# Designing a minibinder against a Cytophagales HSP90-like ATPase domain protein

The target is a histidine kinase/HSP90-like ATPase domain-containing protein from Cytophagales, possibly a single domain of it.

Target sequence: MLATIDICMANSFMYHTDFQVQAPIITYKGPITHELIAKIKGYIQRTFKKTKVHYKLLAIFIELAQNVIVYSEEQNTFIGNESVGTLIIDERDDCYLLITGNTVSNSSVETLLERCEYINSLDRDGLRKFKRDLRKKDKDQKNKRAGIGLVQMALLSGHGLQVIAERINDEFTYLGFCVKVMK

Starting minibinder: RRVSFREIARAFYEFPQRMNIDPNAEFFLLRNVDDGPPVFFFPSDPELPDPRSEEIEIGGRKYLLTYRKR

Backbone model:
Amino acid sequence: MLATIDICMANSFMYHTDFQVQAPIITYKGPITHELIAKIKGYIQRTFKKTKVHYKLLAIFIELAQNVIVYSEEQNTFIGNESVGTLIIDERDDCYLLITGNTVSNSSVETLLERCEYINSLDRDGLRKFKRDLRKKDKDQKNKRAGIGLVQMALLSGHGLQVIAERINDEFTYLGFCVKVMK
Amino acid sequence: RRVSFREIARAFYEFPQRMNIDPNAEFFLLRNVDDGPPVFFFPSDPELPDPRSEEIEIGGRKYLLTYRKR
């Protein structure tokens, strides 16, 4: 497990040195279980009254939770060996930020950061084309599936994907995502 | 006022070590205790067994950390 999170920052692939949290309405660290996902989905539905914001929040939350489930190298050892991560929904004056954090293997980091950089270079039409291309080329691969979810979040957000990666040791990196949803 | 995500993440790993709490517990951080009643998204959840709460400080702000064992 992480002895400390005070580690060297990842190099020039970082878009931000750190995310800032202002008024979190959800802050959770622990196993990302079906029960937890269902409870947070219910909270989003109740709180945001099925507006356009609610639909985007829900869709992006699900994609981020799936990324934690798939990529986290931290597992709960008591029940079910569920993937462990941090989930934050932060409220700002004009937007919401959905933030996740989890450990990942160092072997996954470069590819993920390169994918985020490419996605952030695309306009809306480019994102739609890239999503179609990913669907057509190769199904059922973990990397392809993660790429489709990232593109979908960028499309729903309209503001790109913010990512940080902080190397912990020779095996693991702490990976953070932040996705903006305008009110 | 804003607080670094890294400081929040660090708190989730350092607090269990400092307090000798199981690091596999579930942790909920309720926002700023100093500004009024905390906002709980699970304040009356009957399925949250045996919760415990501690006041903690992150980035100069006080929060209520609620946690439970699984």
């Amino acid at each position: 497990m992480l002895a400390t999170i005070d580690i060297c920052m990842a190099n020039s692939f970082m878009y931000h040195t750190d995310f800032q949290v202002q008024a979190p309405i959800i802050t959770y660290k622990g196993p990302i279980t079906h029960e937890l996902i269902a409870k947070i989905k219910g909270y989003i539905q109740r709180t945001f009254k099925k507006t356009k914001v609610h639909y985007k929040l829900l869709a992006i939350f699900i994609e981020l939770a799936q990324n934690v489930i798939v990529y986290s190298e931290e597992q709960n050892t008591f029940i079910g060996n569920e993937s462990v991560g941090t989930l934050i929904i932060d409220e700002r004056d004009d937007c919401y930020l959905l933030i996740t954090g989890n450990t990942v293997s160092n072997s996954s980091v470069e590819t993920l950061l390169e994918r985020c950089e490419y996605i952030n270079s695309l306009d809306r039409d480019g994102l739609r084309k890239f999503k179609r291309d990913l669907r057509k080329k190769d199904k059922d691969q973990k990397n392809k599936r993660a790429g489709i979810g990232l593109v979908q979040m960028a499309l729903l957000s309209g503001h790109g994907l913010q990512v940080i990666a902080e190397r912990i040791n020779d095996e693991f990196t702490y990976l953070g995502f932040c996705v903006k949803v305008m009110k | 006022r804003r607080v670094s995500f890294r400081e929040i993440a660090r708190a989730f790993y350092e607090f269990p070590q400092r307090m000798n709490i199981d690091p596999n517990a579930e942790f909920f951080l309720l926002r700023n205790v100093d500004d009024g009643p905390p906002v709980f998204f699970f304040p009356s959840d009957p399925e949250l067994p045996d919760p415990r709460s501690e006041e903690i400080e992150i980035g100069g702000r006080k929060y209520l950390l609620t946690y439970r064992k699984r």

All structures and binding effects described here are computed predictions, not measurements.

## The first strand and the N-terminal segment

The first variant combines E26P, F28L, F41K and D45S, with a large predicted loss of binding. Pro26 reaches target Pro31 and Phe78, but Leu28 only grazes target Tyr28, against which Phe28 rested. Ser45 gives up the salt bridge to target Lys39, and Lys41 makes little contact. The binder also settles differently, so blame is hard to assign.

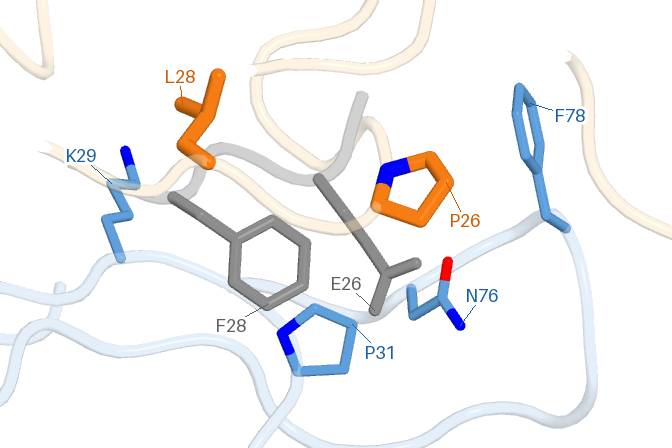
E26P and F28L near target Lys29, Pro31, Asn76 and Phe78, with the old binder laid onto the new pose, old side chains gray, new ones orange and target residues blue. Throughout, dashed lines are the polar contacts of just the one model drawn; the text follows the consensus of the predictions, so the two can differ.

With S4H, F12D and L29T, computed binding falls sharply, and no reliable arrangement emerges. In the starting binder, Ser4 hydrogen-bonds to target Asp18, Phe12 lies against target Thr27, Lys29 and Thr86, and Leu29 pairs its backbone with Thr27. Replacing the Phe12 ring with a small charged group plausibly leaves that surface poorly covered.

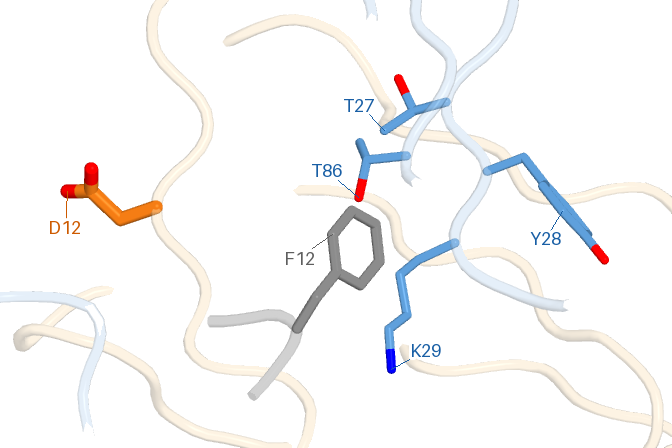
F12D laid onto the earlier pose, near target Thr27, Tyr28, Lys29 and Thr86.

R2F, V3K and F12Y are predicted to destabilize the complex severely, leaving its geometry uncertain. Phenylalanine cannot reproduce the side-chain hydrogen bonding available to Arg2, which bonds to target Gln22. Lys3 adds charge where the binder's backbone pairs with target Val21, and Tyr12 adds a hydroxyl to a contacting ring. Any of these could contribute.

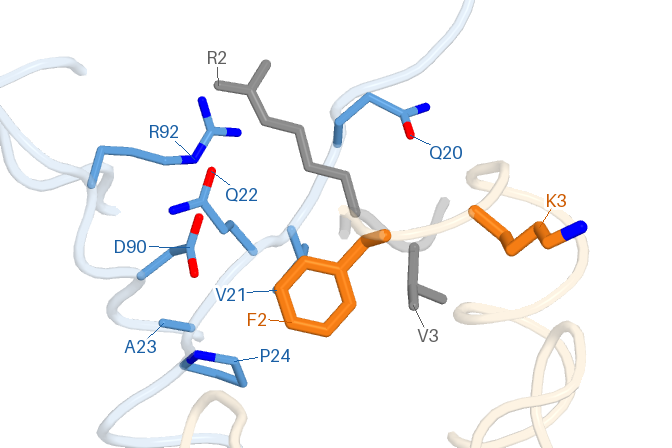
R2F and V3K laid onto the earlier pose, near target Gln20, Val21, Gln22 and Arg92.

## The loop between helix and strand

N24T, E26P and Y63F make the modelled interaction stronger, and this variant becomes the best design so far. Asn24 offered a backbone hydrogen bond to target Asn76. Thr24 nestles against target Glu74, Asn76 and Val84 and hydrogen-bonds to Thr77, including its backbone. Threonine's methyl and hydroxyl seem suited to this partly polar niche. Pro26 keeps contact with target Tyr28 and may stiffen the loop, while Phe63 makes no lasting contact. No single change can claim the gain.

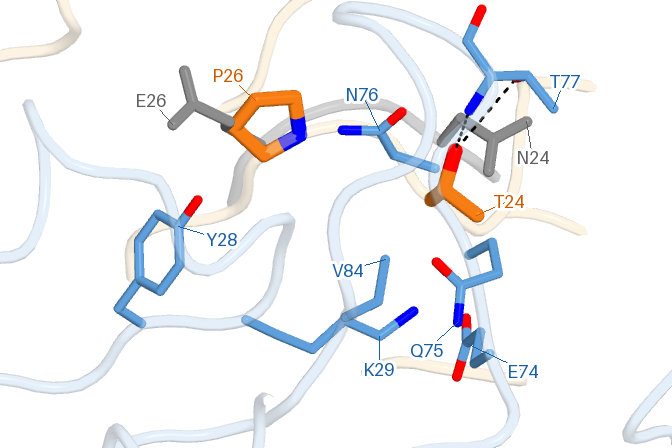
N24T and E26P near target Tyr28, Lys29, Glu74, Asn76, Thr77 and Val84.

A large predicted loss follows F12I, T24D and R70L. Ile12 touches only target Lys29, losing Thr27 and Thr86. Asp24 still hydrogen-bonds to the target loop but lacks threonine's snug fit, and binder Pro23 loses its bond to Lys29. Leu70 keeps the contact with target Phe78, so the first two changes are the likelier causes.

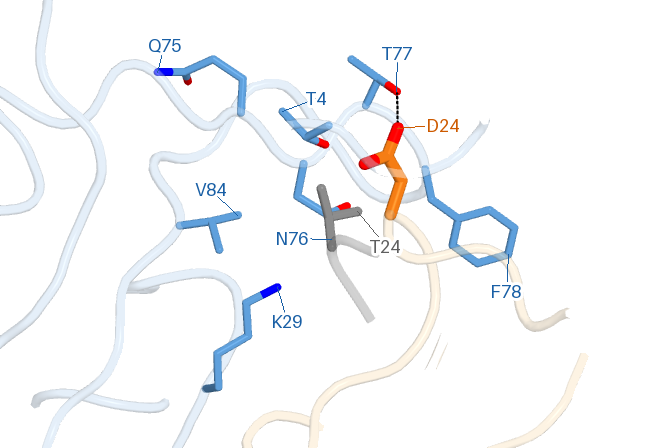
T24D near target Lys29, Asn76, Thr77, Phe78 and Val84.

## The backbone pairings and the outer loop

V3L, L29N, R31V and V39W are predicted to impair binding greatly, with no dependable placement of the binder. Val3 and Leu29 both pair with the target's backbone, and asparagine, being polar and a poor strand former, may undermine the pairing at target Thr27. The variant also replaces Arg31, which touched target Ala23 and Pro24, and adds bulk near target Ile25.

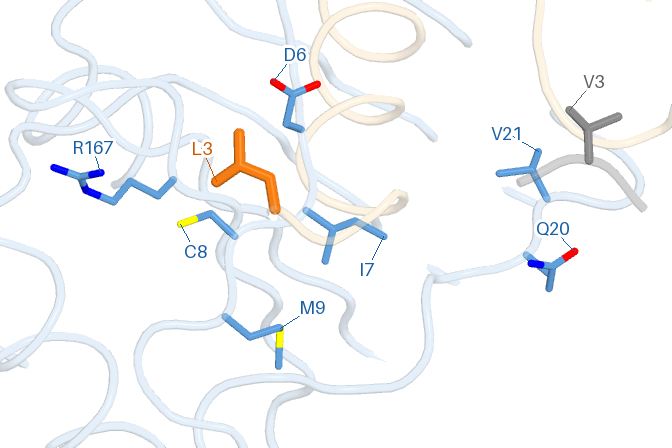
V3L laid onto the earlier pose, near target Cys8, Met9, Gln20 and Val21.

The modelled interaction gets much weaker with V3D, T24N and F28V, and the binder's position is unresolved. Asn24 restores a residue that the starting design tolerated. Suspicion therefore falls more on the charge beside target Val21 and on losing the ring that met target Tyr28.

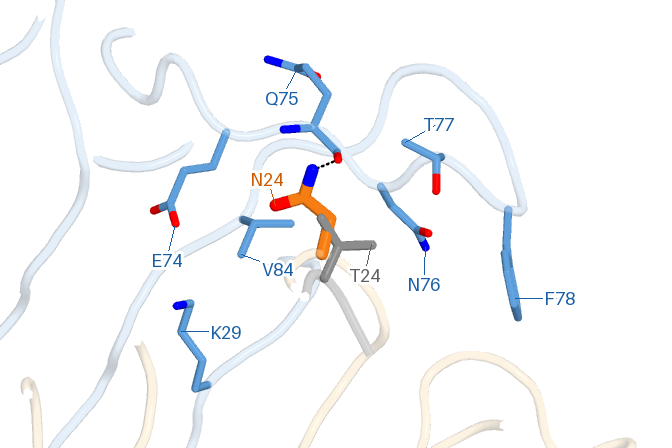
T24N near target Lys29, Glu74, Asn76, Thr77 and Val84.

Pairing V3D with F42Y brings another large predicted loss and no trustworthy complex. Phe42 only brushed target Lys39, whereas Val3 holds a backbone pairing. Aspartate favors extended structure less than valine does and is the more probable culprit, although it is never tested alone.

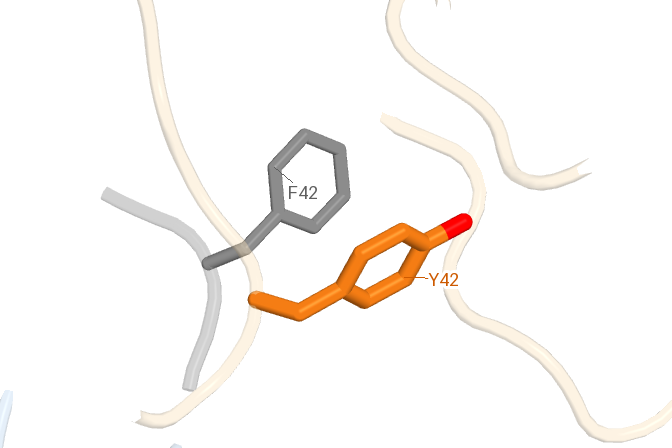
F42Y laid onto the earlier pose, with no target residue close enough to draw.

F42M and S44K give a predicted gain and are carried forward into the best design so far. Neither new side chain holds a steady contact with the target. Instead, binder Asp22 and Arg70 gain hydrogen bonds to the backbone of target Phe78, and binder Arg68 meets that residue too. The contacts do not show how the changes cause this.

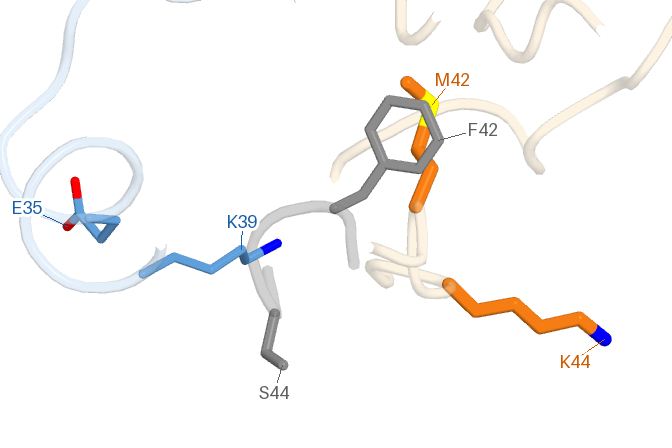
F42M and S44K near target Glu35 and Lys39.

## The helix and its neighbors

Computed binding goes up with F5L, Q17E, F27M and R31P, which all enter the best design so far. Leu5 keeps the backbone bond to target Phe19 and the hydrophobic contacts with Phe19, Ile99 and Tyr174, though it no longer reaches Ile88 or Ile164. Met27 preserves the pairing with target Lys29, Glu17 stays clear of the target, and Pro31 just brushes target Pro24.

Elsewhere, binder Phe12 gains contact with target Tyr28, and binder Thr24 bonds to the backbone of target Phe78, while a few other contacts lapse. The smaller leucine may let the helix settle better, but its effect is not isolated.

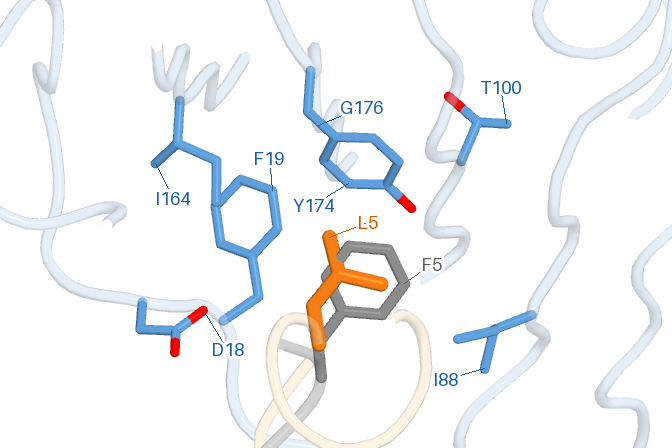
F5L near target Phe19, Ile88, Ile164 and Tyr174.

R2T and R10D leave computed binding essentially unchanged and are not kept. Thr2 touches the same stretch as Arg2, target Gln20 to Gln22, and moves its hydrogen bond from Gln22 to Gln20. Removing the positive charge near target Arg92 brings no evident net benefit. Binder position 10 has no steady contact in either form.

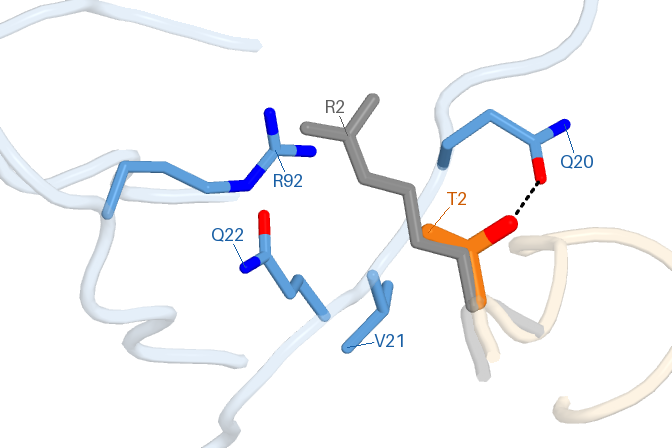
R2T near target Gln20, Val21, Gln22 and Arg92.

R1P, R6F, D22Q and P43Y are predicted to impair binding. Phe6 finds target Met9, Ala10 and Phe13 but forfeits the salt bridge from Arg6 to target Glu166. Gln22 still touches target Phe78, without the hydrogen bonds that Asp22 made to Thr77 and Phe78. Binder positions 1 and 43 remain marginal. The new nonpolar contacts apparently do not repay the lost polar ones.

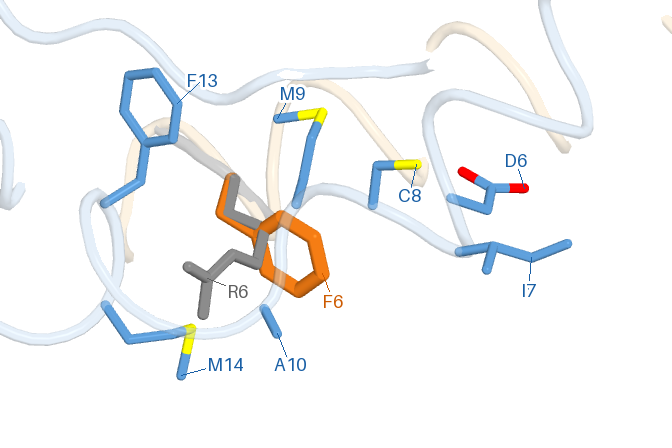
R6F near target Met9, Ala10 and Phe13.

## Contacts along the loop, strands and helix

The variant carrying E14S, A25Q and P51L shows a predicted loss. Only Ala25 was in steady contact, resting against target Phe78. Gln25 leaves that residue and skims target Lys29 to Pro31, while binder Asp22 and Thr24 lose their bonds to the Phe78 backbone. A longer side chain may unsettle this closely fitted loop.

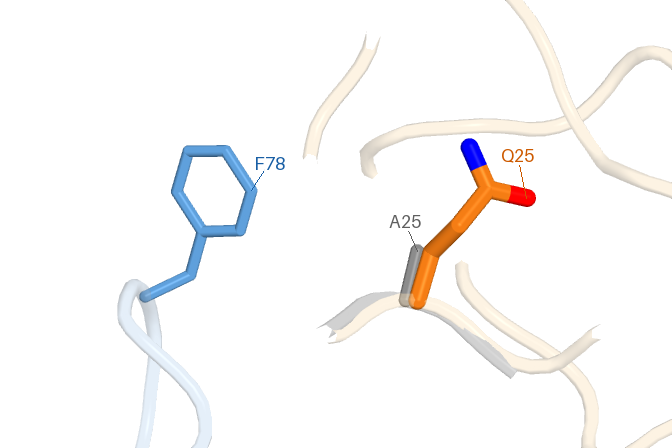
A25Q near target Phe78.

Computed binding also goes down with R6L, P23D, A25M and F40Y. Leu6 touches target Glu166 and Tyr174 but cannot form a salt bridge. Asp23 keeps its backbone bond to target Lys29 while placing a negative charge near target Glu74. Met25 stays on target Phe78, yet the same two bonds to that backbone disappear. Tyr40 trades target Lys39 and Arg46 for Tyr43.

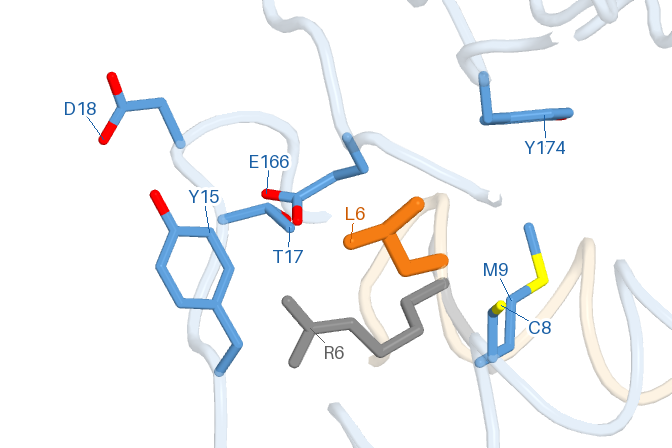
R6L near target Met9, Asp18, Glu166 and Tyr174.

L29M and F41R are predicted to destabilize the complex heavily, and no convincing fit is found. In the best design so far, Phe41 sits against target Ile26, Lys39, Ile40 and Tyr43. Arginine would bring charge into this largely hydrophobic patch, next to a lysine. Met29 may also matter, since it alters the residue paired with target Thr27.

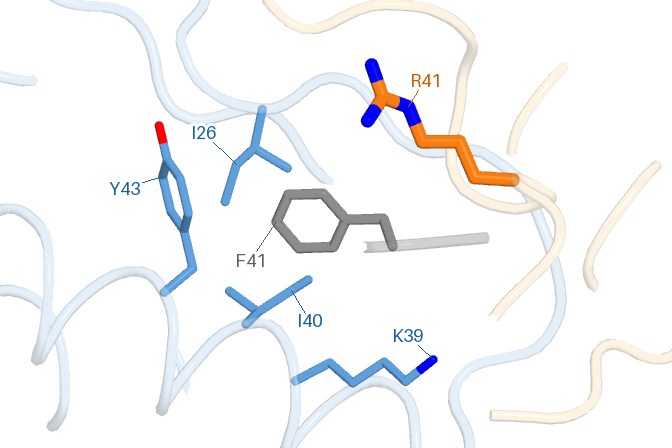
F41R laid onto the earlier pose, near target Ile26, Lys39, Ile40 and Tyr43.

A9G, Y13F and R61I make the modelled interaction far weaker. Gly9 loses alanine's contact with target Tyr174 and may loosen the helix. Phe13 lacks the hydroxyl for bonding to target Glu74 and meets target Cys8 instead. Ile61 drops the hydrogen bond to the backbone of target Gln22. Binder Ser4 and Leu5 lose their hydrogen bonds too, suggesting that the helix is less well seated.

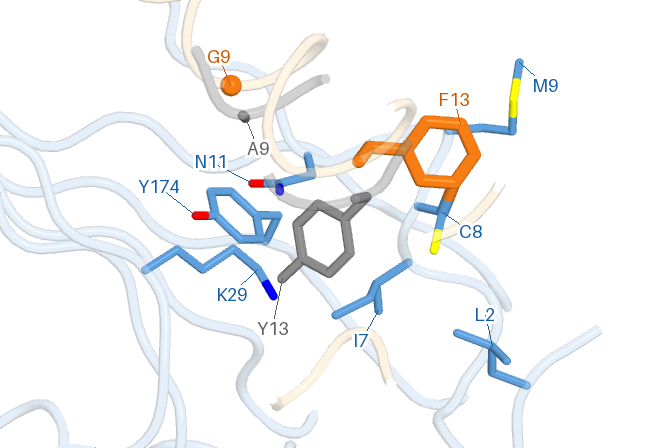
Y13F and A9G near target Cys8, Lys29 and Tyr174.

A25Q, F28V and P43L together produce a predicted loss. Gln25 again leaves target Phe78, and binder Asp22 and Thr24 each lose a hydrogen bond to the target loop. Val28 scarcely reaches target Tyr28. Leu43 now touches that tyrosine, apparently without making up the difference.

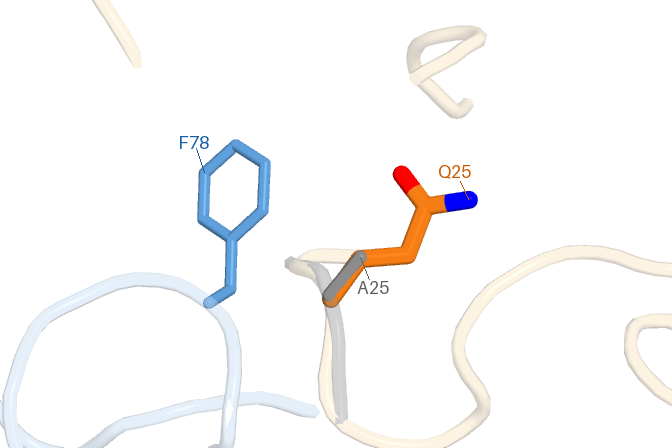
A25Q near target Phe78.

With V3N, L5K, A9M and T24Q, computed binding drops steeply and the binder moves. Asn3 loses the pairing with target Val21. Lys5 abandons the hydrophobic pocket for target Gln22, probably because burying its charge is costly, and Met9 meets target Val21 instead of Tyr174. Gln24 retains hydrogen bonds to target Thr77 but loses threonine's close fit.

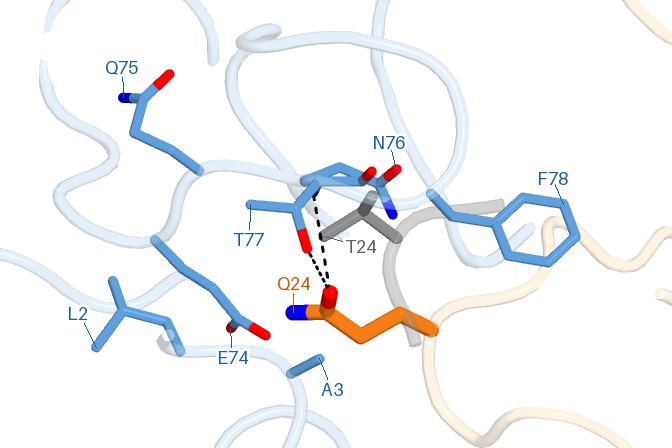
T24Q near target Glu74, Asn76, Thr77 and Phe78.

## What the target asks of a binder

The best design overall carries F5L, Q17E, N24T, E26P, F27M, R31P, F42M, S44K and Y63F. It is predicted to bind far better than the starting design, with a confidently modelled interface.

Final sequence: RRVSLREIARAFYEFPERMNIDPTAPMFLLPNVDDGPPVFFMPKDPELPDPRSEEIEIGGRKFLLTYRKR

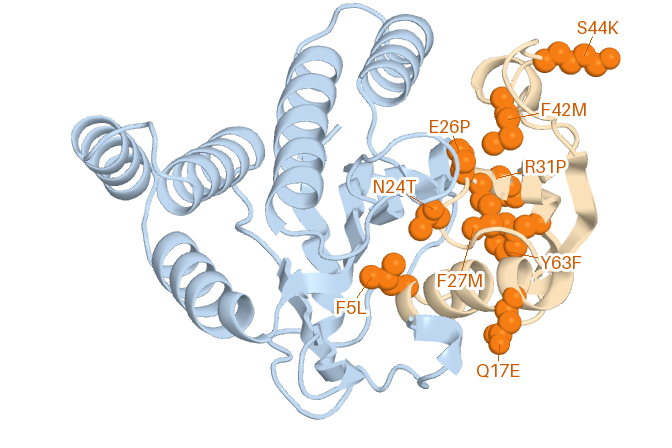
The final complex, with the target pale blue, the binder pale orange and side chains that differ from the start as orange spheres.

Because the changes come in groups, preferences at single positions remain inferences. The predictions favor two backbone pairings: binder Val3 and Leu5 with target Val21 and Phe19, and binder Met27 and Leu29 with target Lys29 and Thr27. Every variant replacing Val3 or Leu29 fares much worse, whereas position 27 accepts phenylalanine or methionine.

Along the binder's helix, they favor a hydrophobic residue at 5, alanine at 9 against target Tyr174, and phenylalanine at 12 across target Thr27 to Lys29. Arg6 and Tyr13 supply polar partners for target Glu166 and Glu74. In the following loop, Asp22 and Thr24 hydrogen-bond to target Thr77 and Phe78, alongside compact Ala25 and Pro26. Binder Phe28 covers target Tyr28, and binder Phe41 occupies the patch around target Ile26, Ile40 and Tyr43.

The predictions argue against putting charge at binder positions 3, 5, 12 or 41, shrinking the rings at 12 or 28, enlarging Ala25, and exchanging the helix's polar partners for purely hydrophobic side chains.